Scientist: The target is a DUF402 domain-containing protein from Bacillota: MKKRFANAVKEGINEYYIKRVEEKYFNGYICLVKMKNVKKPWIVKDDELEDCILDENYEWLEIYPDNEKYAITAMFDDNNNLIEWYFDMIKTNGVENGVPYIYDLYLDLVIKSNGKEVVLDEDELKEALNNRDISKDDFNMAYKTMKKIQDKYRNNLGELIELTNKLYKEL

The starting minibinder is: MSRKELIRELNQMFQELEEELEKNGDGEFVMELEEAIEEFRDDLIEEMDKKDASLKKLERKLRNFYREFMKEIEEEKQ

Structure prediction before any mutation:
Amino acid sequence: MKKRFANAVKEGINEYYIKRVEEKYFNGYICLVKMKNVKKPWIVKDDELEDCILDENYEWLEIYPDNEKYAITAMFDDNNNLIEWYFDMIKTNGVENGVPYIYDLYLDLVIKSNGKEVVLDEDELKEALNNRDISKDDFNMAYKTMKKIQDKYRNNLGELIELTNKLYKEL
Amino acid sequence: MSRKELIRELNQMFQELEEELEKNGDGEFVMELEEAIEEFRDDLIEEMDKKDASLKKLERKLRNFYREFMKEIEEEKQ
């Protein structure tokens, strides 16, 4: 499995800030990435929803909670409005030289700002299992973790918004 | 690789390609390569929006395009 570090792009392209947060509500790392020098907007289409998720001065707040089987990327537009959250299902996370990283399990859950859920990359997770790149336990854990996230936030998006805003203010 | 990470890599790669073109001045060569960048970007976005999109195939196309682009830039410098 390959490590994926916070702000996975080449340094010097975007502005970014990494911070360790130790509070009653959260323990972990955060990385705020501010997108610079973007030539054209990057729009994703999920069913009938079209959302720009990357453009000039858009921000991605990457959230790496301690001892969890997921990581979060909260995406903000250039007016500080939340667009969506990307939950990466992970095997584990860690830190090297002050930079958080994950071991990705491919399966992603997107929660739109209106609460709509989109599940991505199930086929990549299945292929990884078939190729023995991950274990059956890893495969089952990814789906178990995703269900826990869905159960937690599906009728309580306000809790996710509150967490996100509190962490944003830590920078 | 997830869709958001592919988009972040695409954005980074196109920034790098545009910066490299700026170092090579202006003219027909630069204009042709800028058109190639835009066309490739549009094709990738369209393919990425398909329900059966393969992120692995898209990543491979990206790396191949980057390699060929940089090769053409290097050959022009010589």

Colleague: Every structure and binding outcome here is predicted, and none is measured.

Scientist: Binder Q12, in helix 1, lies against target V9 and K10 and hydrogen-bonds to the K10 backbone. Is it true that Q12N binds more poorly than the starting template?

Colleague: Yes, predicted binding is weaker, so the template stays. Asparagine trades those contacts for a hydrogen bond to target N14, perhaps because it is shorter.

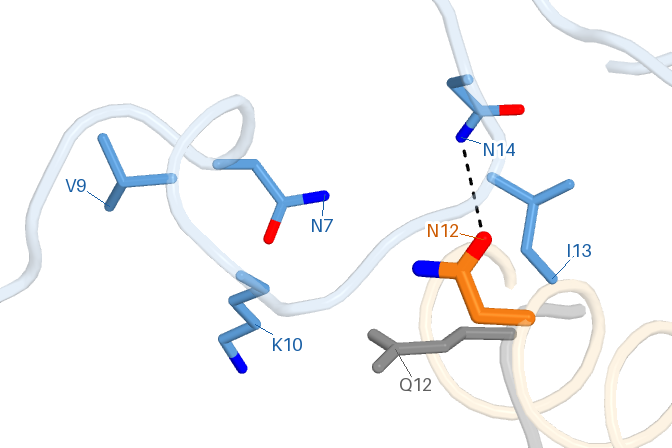
Q12N near target V9, K10 and N14, with the old side chain gray, the new one orange and target residues blue. Dashes in these pictures mark polar contacts in a single prediction; the text follows the consensus of the predictions, so the two can differ.

Scientist: Next come R8F and E19L in helix 1, with R41H and D49N in helix 2. R8 touches target V9 and W60 and pairs with E62, while E19 has no steady partner. R41 meets target K40, W42 and the P41 backbone; D49 grazes I43 and K45. Is the effect positive, negative or null?

Colleague: Strongly positive in the predictions, making this the template. F8 nestles against target N7, K10, V33, M35 and W60, and L19 reaches I13. H41 keeps arginine's contacts, while N49 hydrogen-bonds to the target's I43 and K45 backbone. Added nonpolar packing and backbone bonding may both help, but no substitution is isolated.

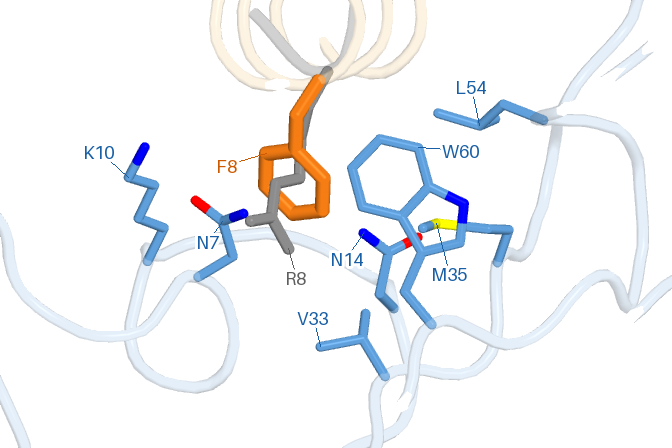
R8F beside target V33, M35 and W60.

Scientist: Is F8M, in that largely nonpolar patch, a stronger binder?

Colleague: No, it is predicted to be equivalent, and F8 stays. Methionine retains target N7, M35 and W60, suggesting that a large nonpolar side chain suffices without a ring.

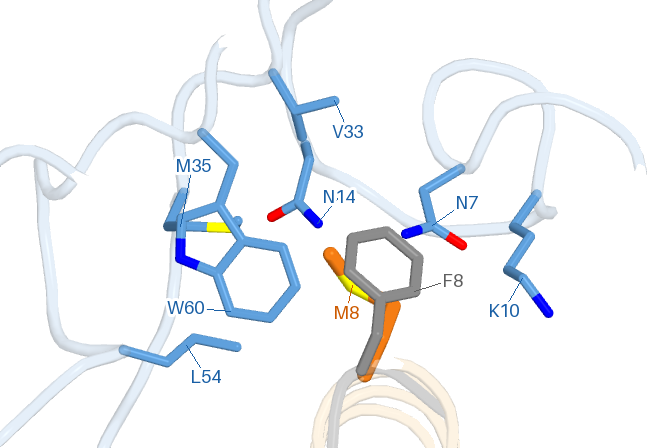
F8M beside target N7, M35 and W60.

Scientist: Assess K4L, I7F, Q12K and N49G together. In helix 1, K4 lies along target W60, T73, M75 and Y86 and pairs with D88; I7 touches W42, I53 and L54. Q12 now bonds to the target's E11 backbone, and N49 to I43 and K45.

Colleague: They likely lose much affinity, so the template stands. No reliable complex emerges. Losing the salt bridge, crowding position 7 or removing N49's bonds could each contribute.

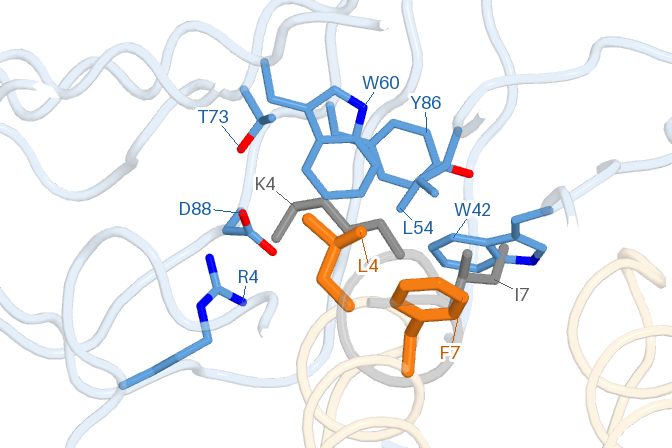
K4L and I7F near target W42, L54 and D88.

Scientist: What are S2D, F8D and L19K likely to do? S2, in the opening loop, brushes target R4, D88, D108 and D121. F8 fills its patch, and L19 touches target I13.

Colleague: Likely diminish binding, so none is kept. D2 pairs with target R4 but sits near acidic D88, D104 and D108. D8 retains only target W60, and K19 loses I13. Repulsion and lost packing are both plausible causes.

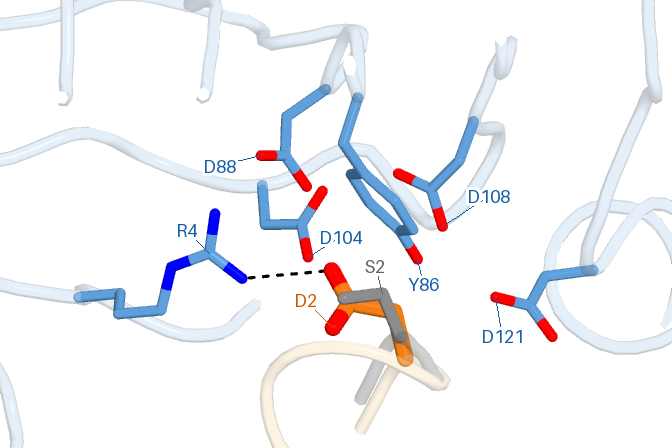
S2D among target R4, D88, D104 and D108.

Scientist: Now K4R, F8S, Q15K and E16R, all in helix 1. K4 and F8 hold the sites described, Q15 meets target I13, N14 and the K36 backbone, and E16 is free. Would I be right to expect poorer binding?

Colleague: Yes, far poorer by prediction, and the template remains. The binder finds no dependable placement. Serine cannot fill phenylalanine's space, though the other substitutions may matter too.

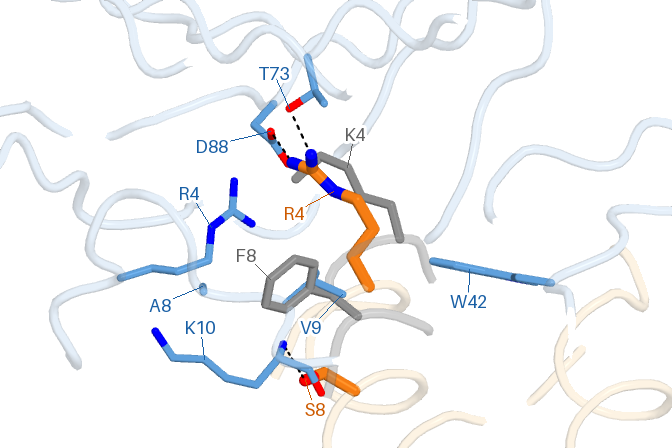
K4R and F8S near target R4, K10 and D88.

Scientist: In helix 1, E5 pairs with target R4 and K10 and bonds to N7, while E18 touches K39. Helix 2's E38 touches target K40. What is the effect of E5M, E18H and E38V?

Colleague: Negative in the predictions, so they are dropped. H18 and V38 keep their partners. M5 rests on target R4 and D104 without the salt bridges or hydrogen bond, which may explain the loss.

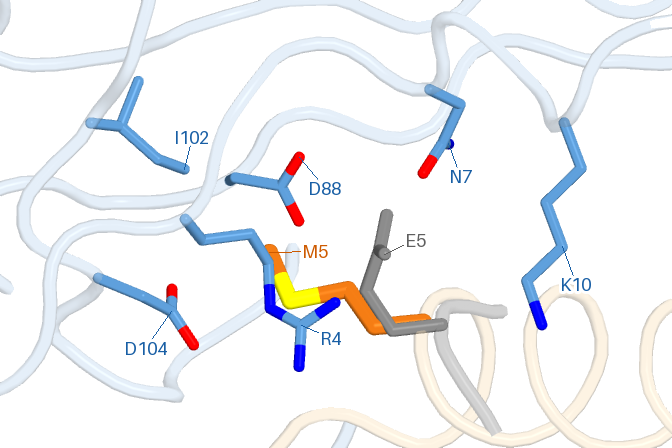
E5M near target R4, N7, K10 and D104.

Scientist: Is a variant with E5D, Q15E, E16K and E38F stronger, given the same starting contacts?

Colleague: No, predicted binding is comparable, and the template holds. D5 keeps the target R4 salt bridge and N7 bond, suggesting that either acid serves. E15 retains only target I13, K16 stays free, and F38 touches K39 and K40.

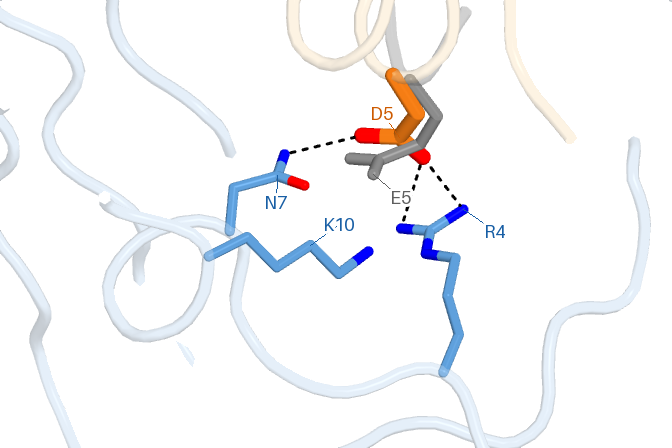
E5D near target R4, N7 and K10.

Scientist: Helix 2's I45 rests on target W42. Does I45N gain or lose affinity?

Colleague: It likely gains, and becomes the template. Asparagine still touches target W42, and adds packing against I43 and a hydrogen bond to its backbone. That strand apparently offers a polar partner that isoleucine's side chain cannot use.

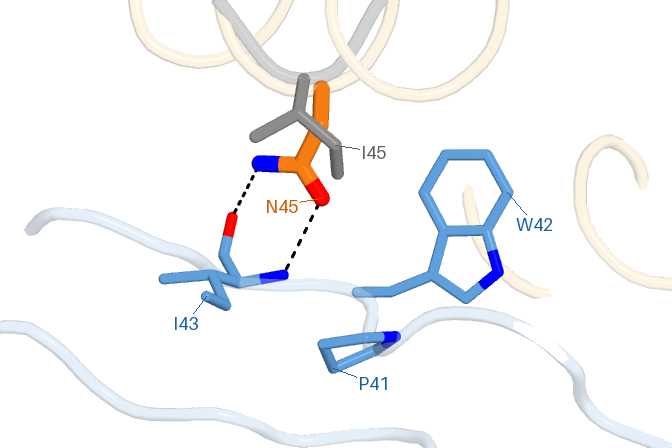
I45N beside target W42 and I43.

Scientist: What might R3Y, I7D and H41D do? Helix 1's R3 touches target V44 and pairs with D46. I7 meets target W42, I53 and L54, and H41 meets K40, W42 and the P41 backbone.

Colleague: Likely diminish binding greatly, so the template stays. No convincing complex forms. Burying aspartate among nonpolar residues is probably costly, but the other substitutions could share the blame.

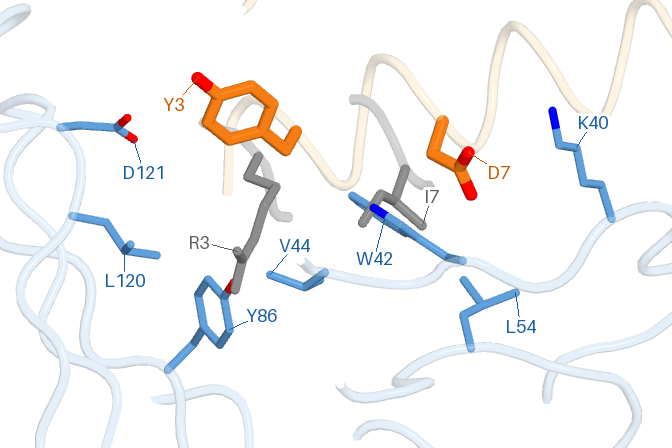
R3Y and I7D near target W42, V44 and L54.

Scientist: Consider R3L, E9W, F14L and N49V. R3 pairs with target D46. Further along helix 1, E9 grazes target K10 and F14 touches W42, while N49 bonds to the I43 and K45 backbone. Is binding poorer?

Colleague: Yes, it is expected to be much poorer, and none is retained. The placement is too uncertain to read, although neither L3 nor V49 could make its predecessor's polar side-chain bonds.

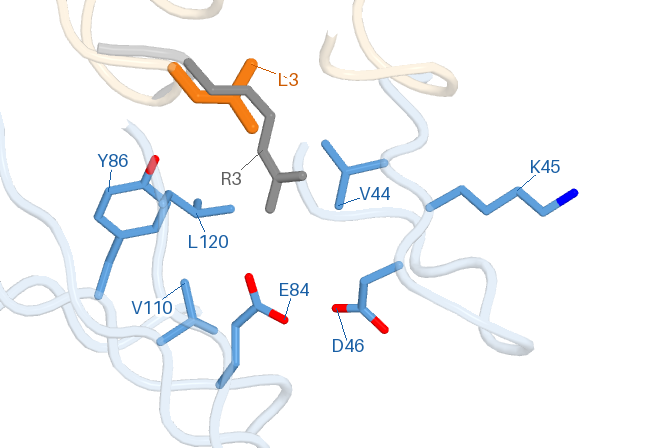
R3L near target V44, D46 and Y86.

Scientist: H41 lies against target K40 and W42 and bonds to the P41 backbone. Is H41Y alone positive, negative or null?

Colleague: Strongly negative by prediction, so H41 stays. Tyrosine keeps the packing but loses the backbone bond, and binder N45 loses its packing on target I43. Both arginine and histidine make that bond, suggesting it matters.

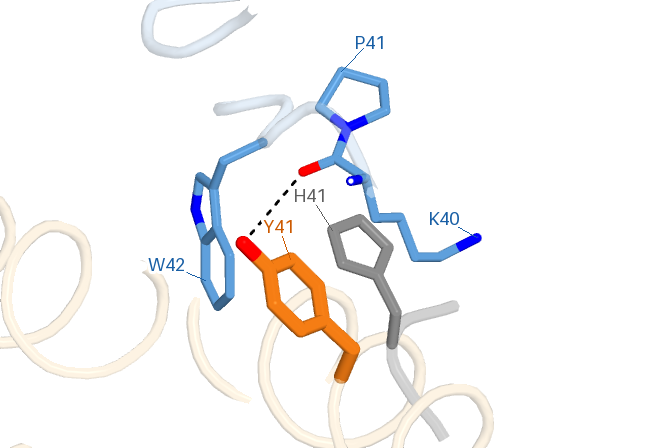
H41Y beside target K40, P41 and W42.

Scientist: Helix 1's N11 bonds to target W42 and touches L54. V30 in helix 2 and D52 in a loop lack steady partners. Do N11Q, V30I and D52G make a stronger binder?

Colleague: No, an equivalent one in the predictions, leaving the template unchanged. Q11 preserves those contacts and adds target V38, while I30 and G52 remain unengaged.

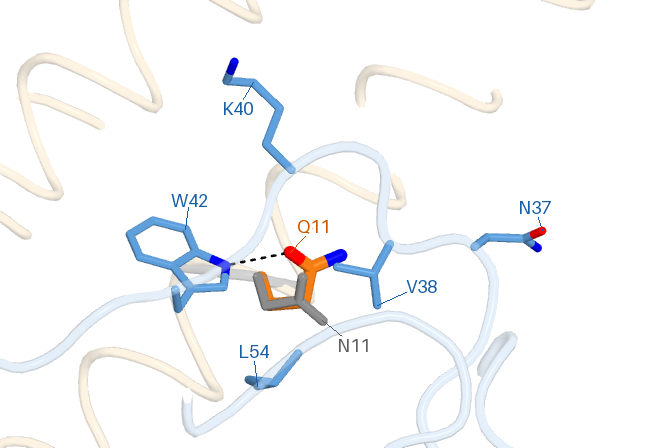
N11Q beside target V38, W42 and L54.

Scientist: Assess K4P, N11K, F14Y and D42S. K4 pairs with target D88, N11 and F14 both meet W42, and helix 2's D42 pairs with K40.

Colleague: They likely lose a great deal of affinity, and are discarded. Both salt bridges vanish. K11 and Y14 leave target W42, with K11 bonding to the K36 backbone and Y14 touching K39. Proline may also disturb the helix, so the cause is unresolved.

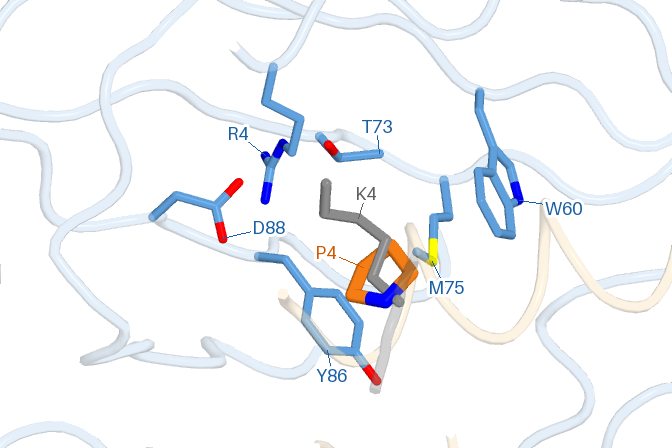
K4P near target W60, M75, Y86 and D88.

Scientist: What does N11Q do alone, at its site by target W42 and L54?

Colleague: Likely nothing, so N11 stays. Glutamine again keeps the target W42 hydrogen bond and reaches V38, suggesting that either amide fits.

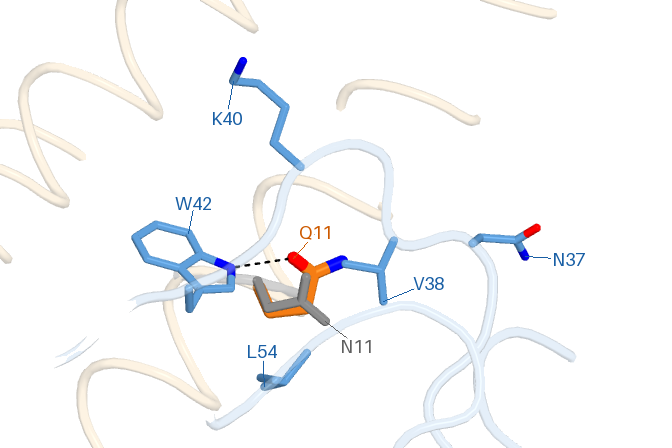
N11Q near target V38, W42 and L54.

Scientist: Next are E18Y, M48L and L55H. E18 touches target K39, helix 2's M48 touches W42, and helix 3's L55 has no steady partner. Is this variant weaker?

Colleague: No, it is predicted to bind more strongly and becomes the template. Y18 and L48 keep the same partners, and H55 only brushes target D121. These contacts do not explain the gain.

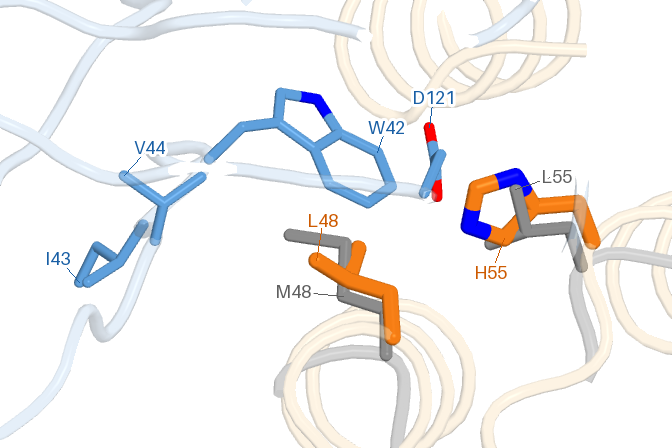
M48L and L55H near target W42 and D121.

Scientist: Helix 2's E32 has no steady target contact. What is the effect of E32S?

Colleague: Null by prediction, so the template stands. Serine also makes no steady contact, consistent with a position outside the interface.

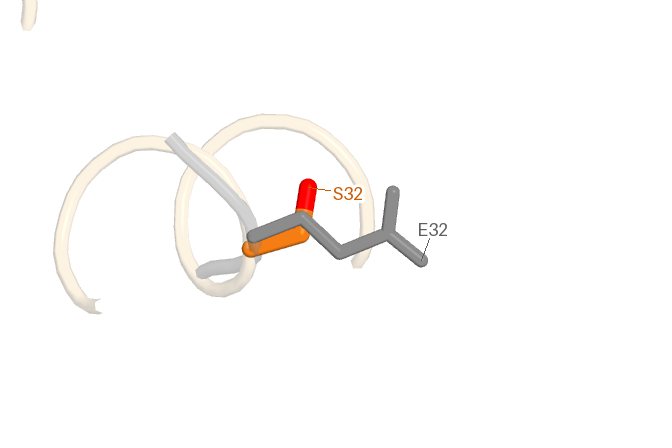
E32S, with no target residue close enough to draw.

Scientist: Which design is best overall?

Colleague: The one carrying R8F, E18Y, E19L, R41H, I45N, M48L, D49N and L55H, predicted to bind far better than the start: MSRKELIFELNQMFQELYLELEKNGDGEFVMELEEAIEEFHDDLNEELNKKDASHKKLERKLRNFYREFMKEIEEEKQ

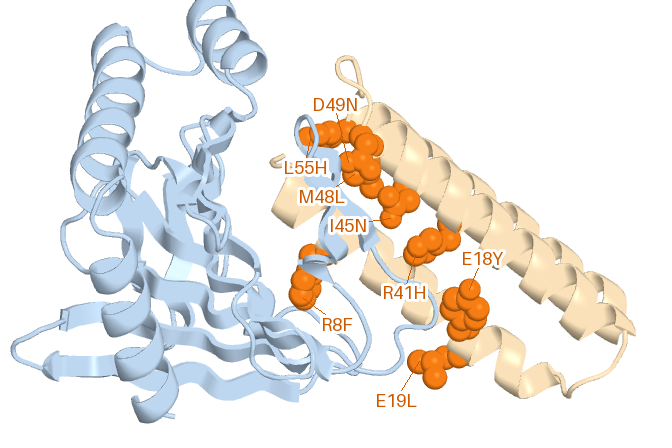
The final complex, with the target pale blue, the binder pale orange and substituted side chains as orange spheres.

Scientist: What does this target want from a binder?

Colleague: The predictions favor surrounding target W42 with nonpolar binder residues at 7, 10, 14 and 48, plus an amide at 11. Position 8 suits phenylalanine or methionine against target M35 and W60. Binder H41, N45 and N49 supply hydrogen bonds to the target backbone at P41, I43 and K45.

They also favor keeping binder R3, K4 and an acid at 5, paired with target D46, D88 and R4 respectively, though that evidence comes from combined substitutions. The clearest things to avoid are tyrosine at 41 and asparagine at 12. More tentatively, avoid aspartate at 2 or 7, small polar residues at 8, and removing those salt bridges.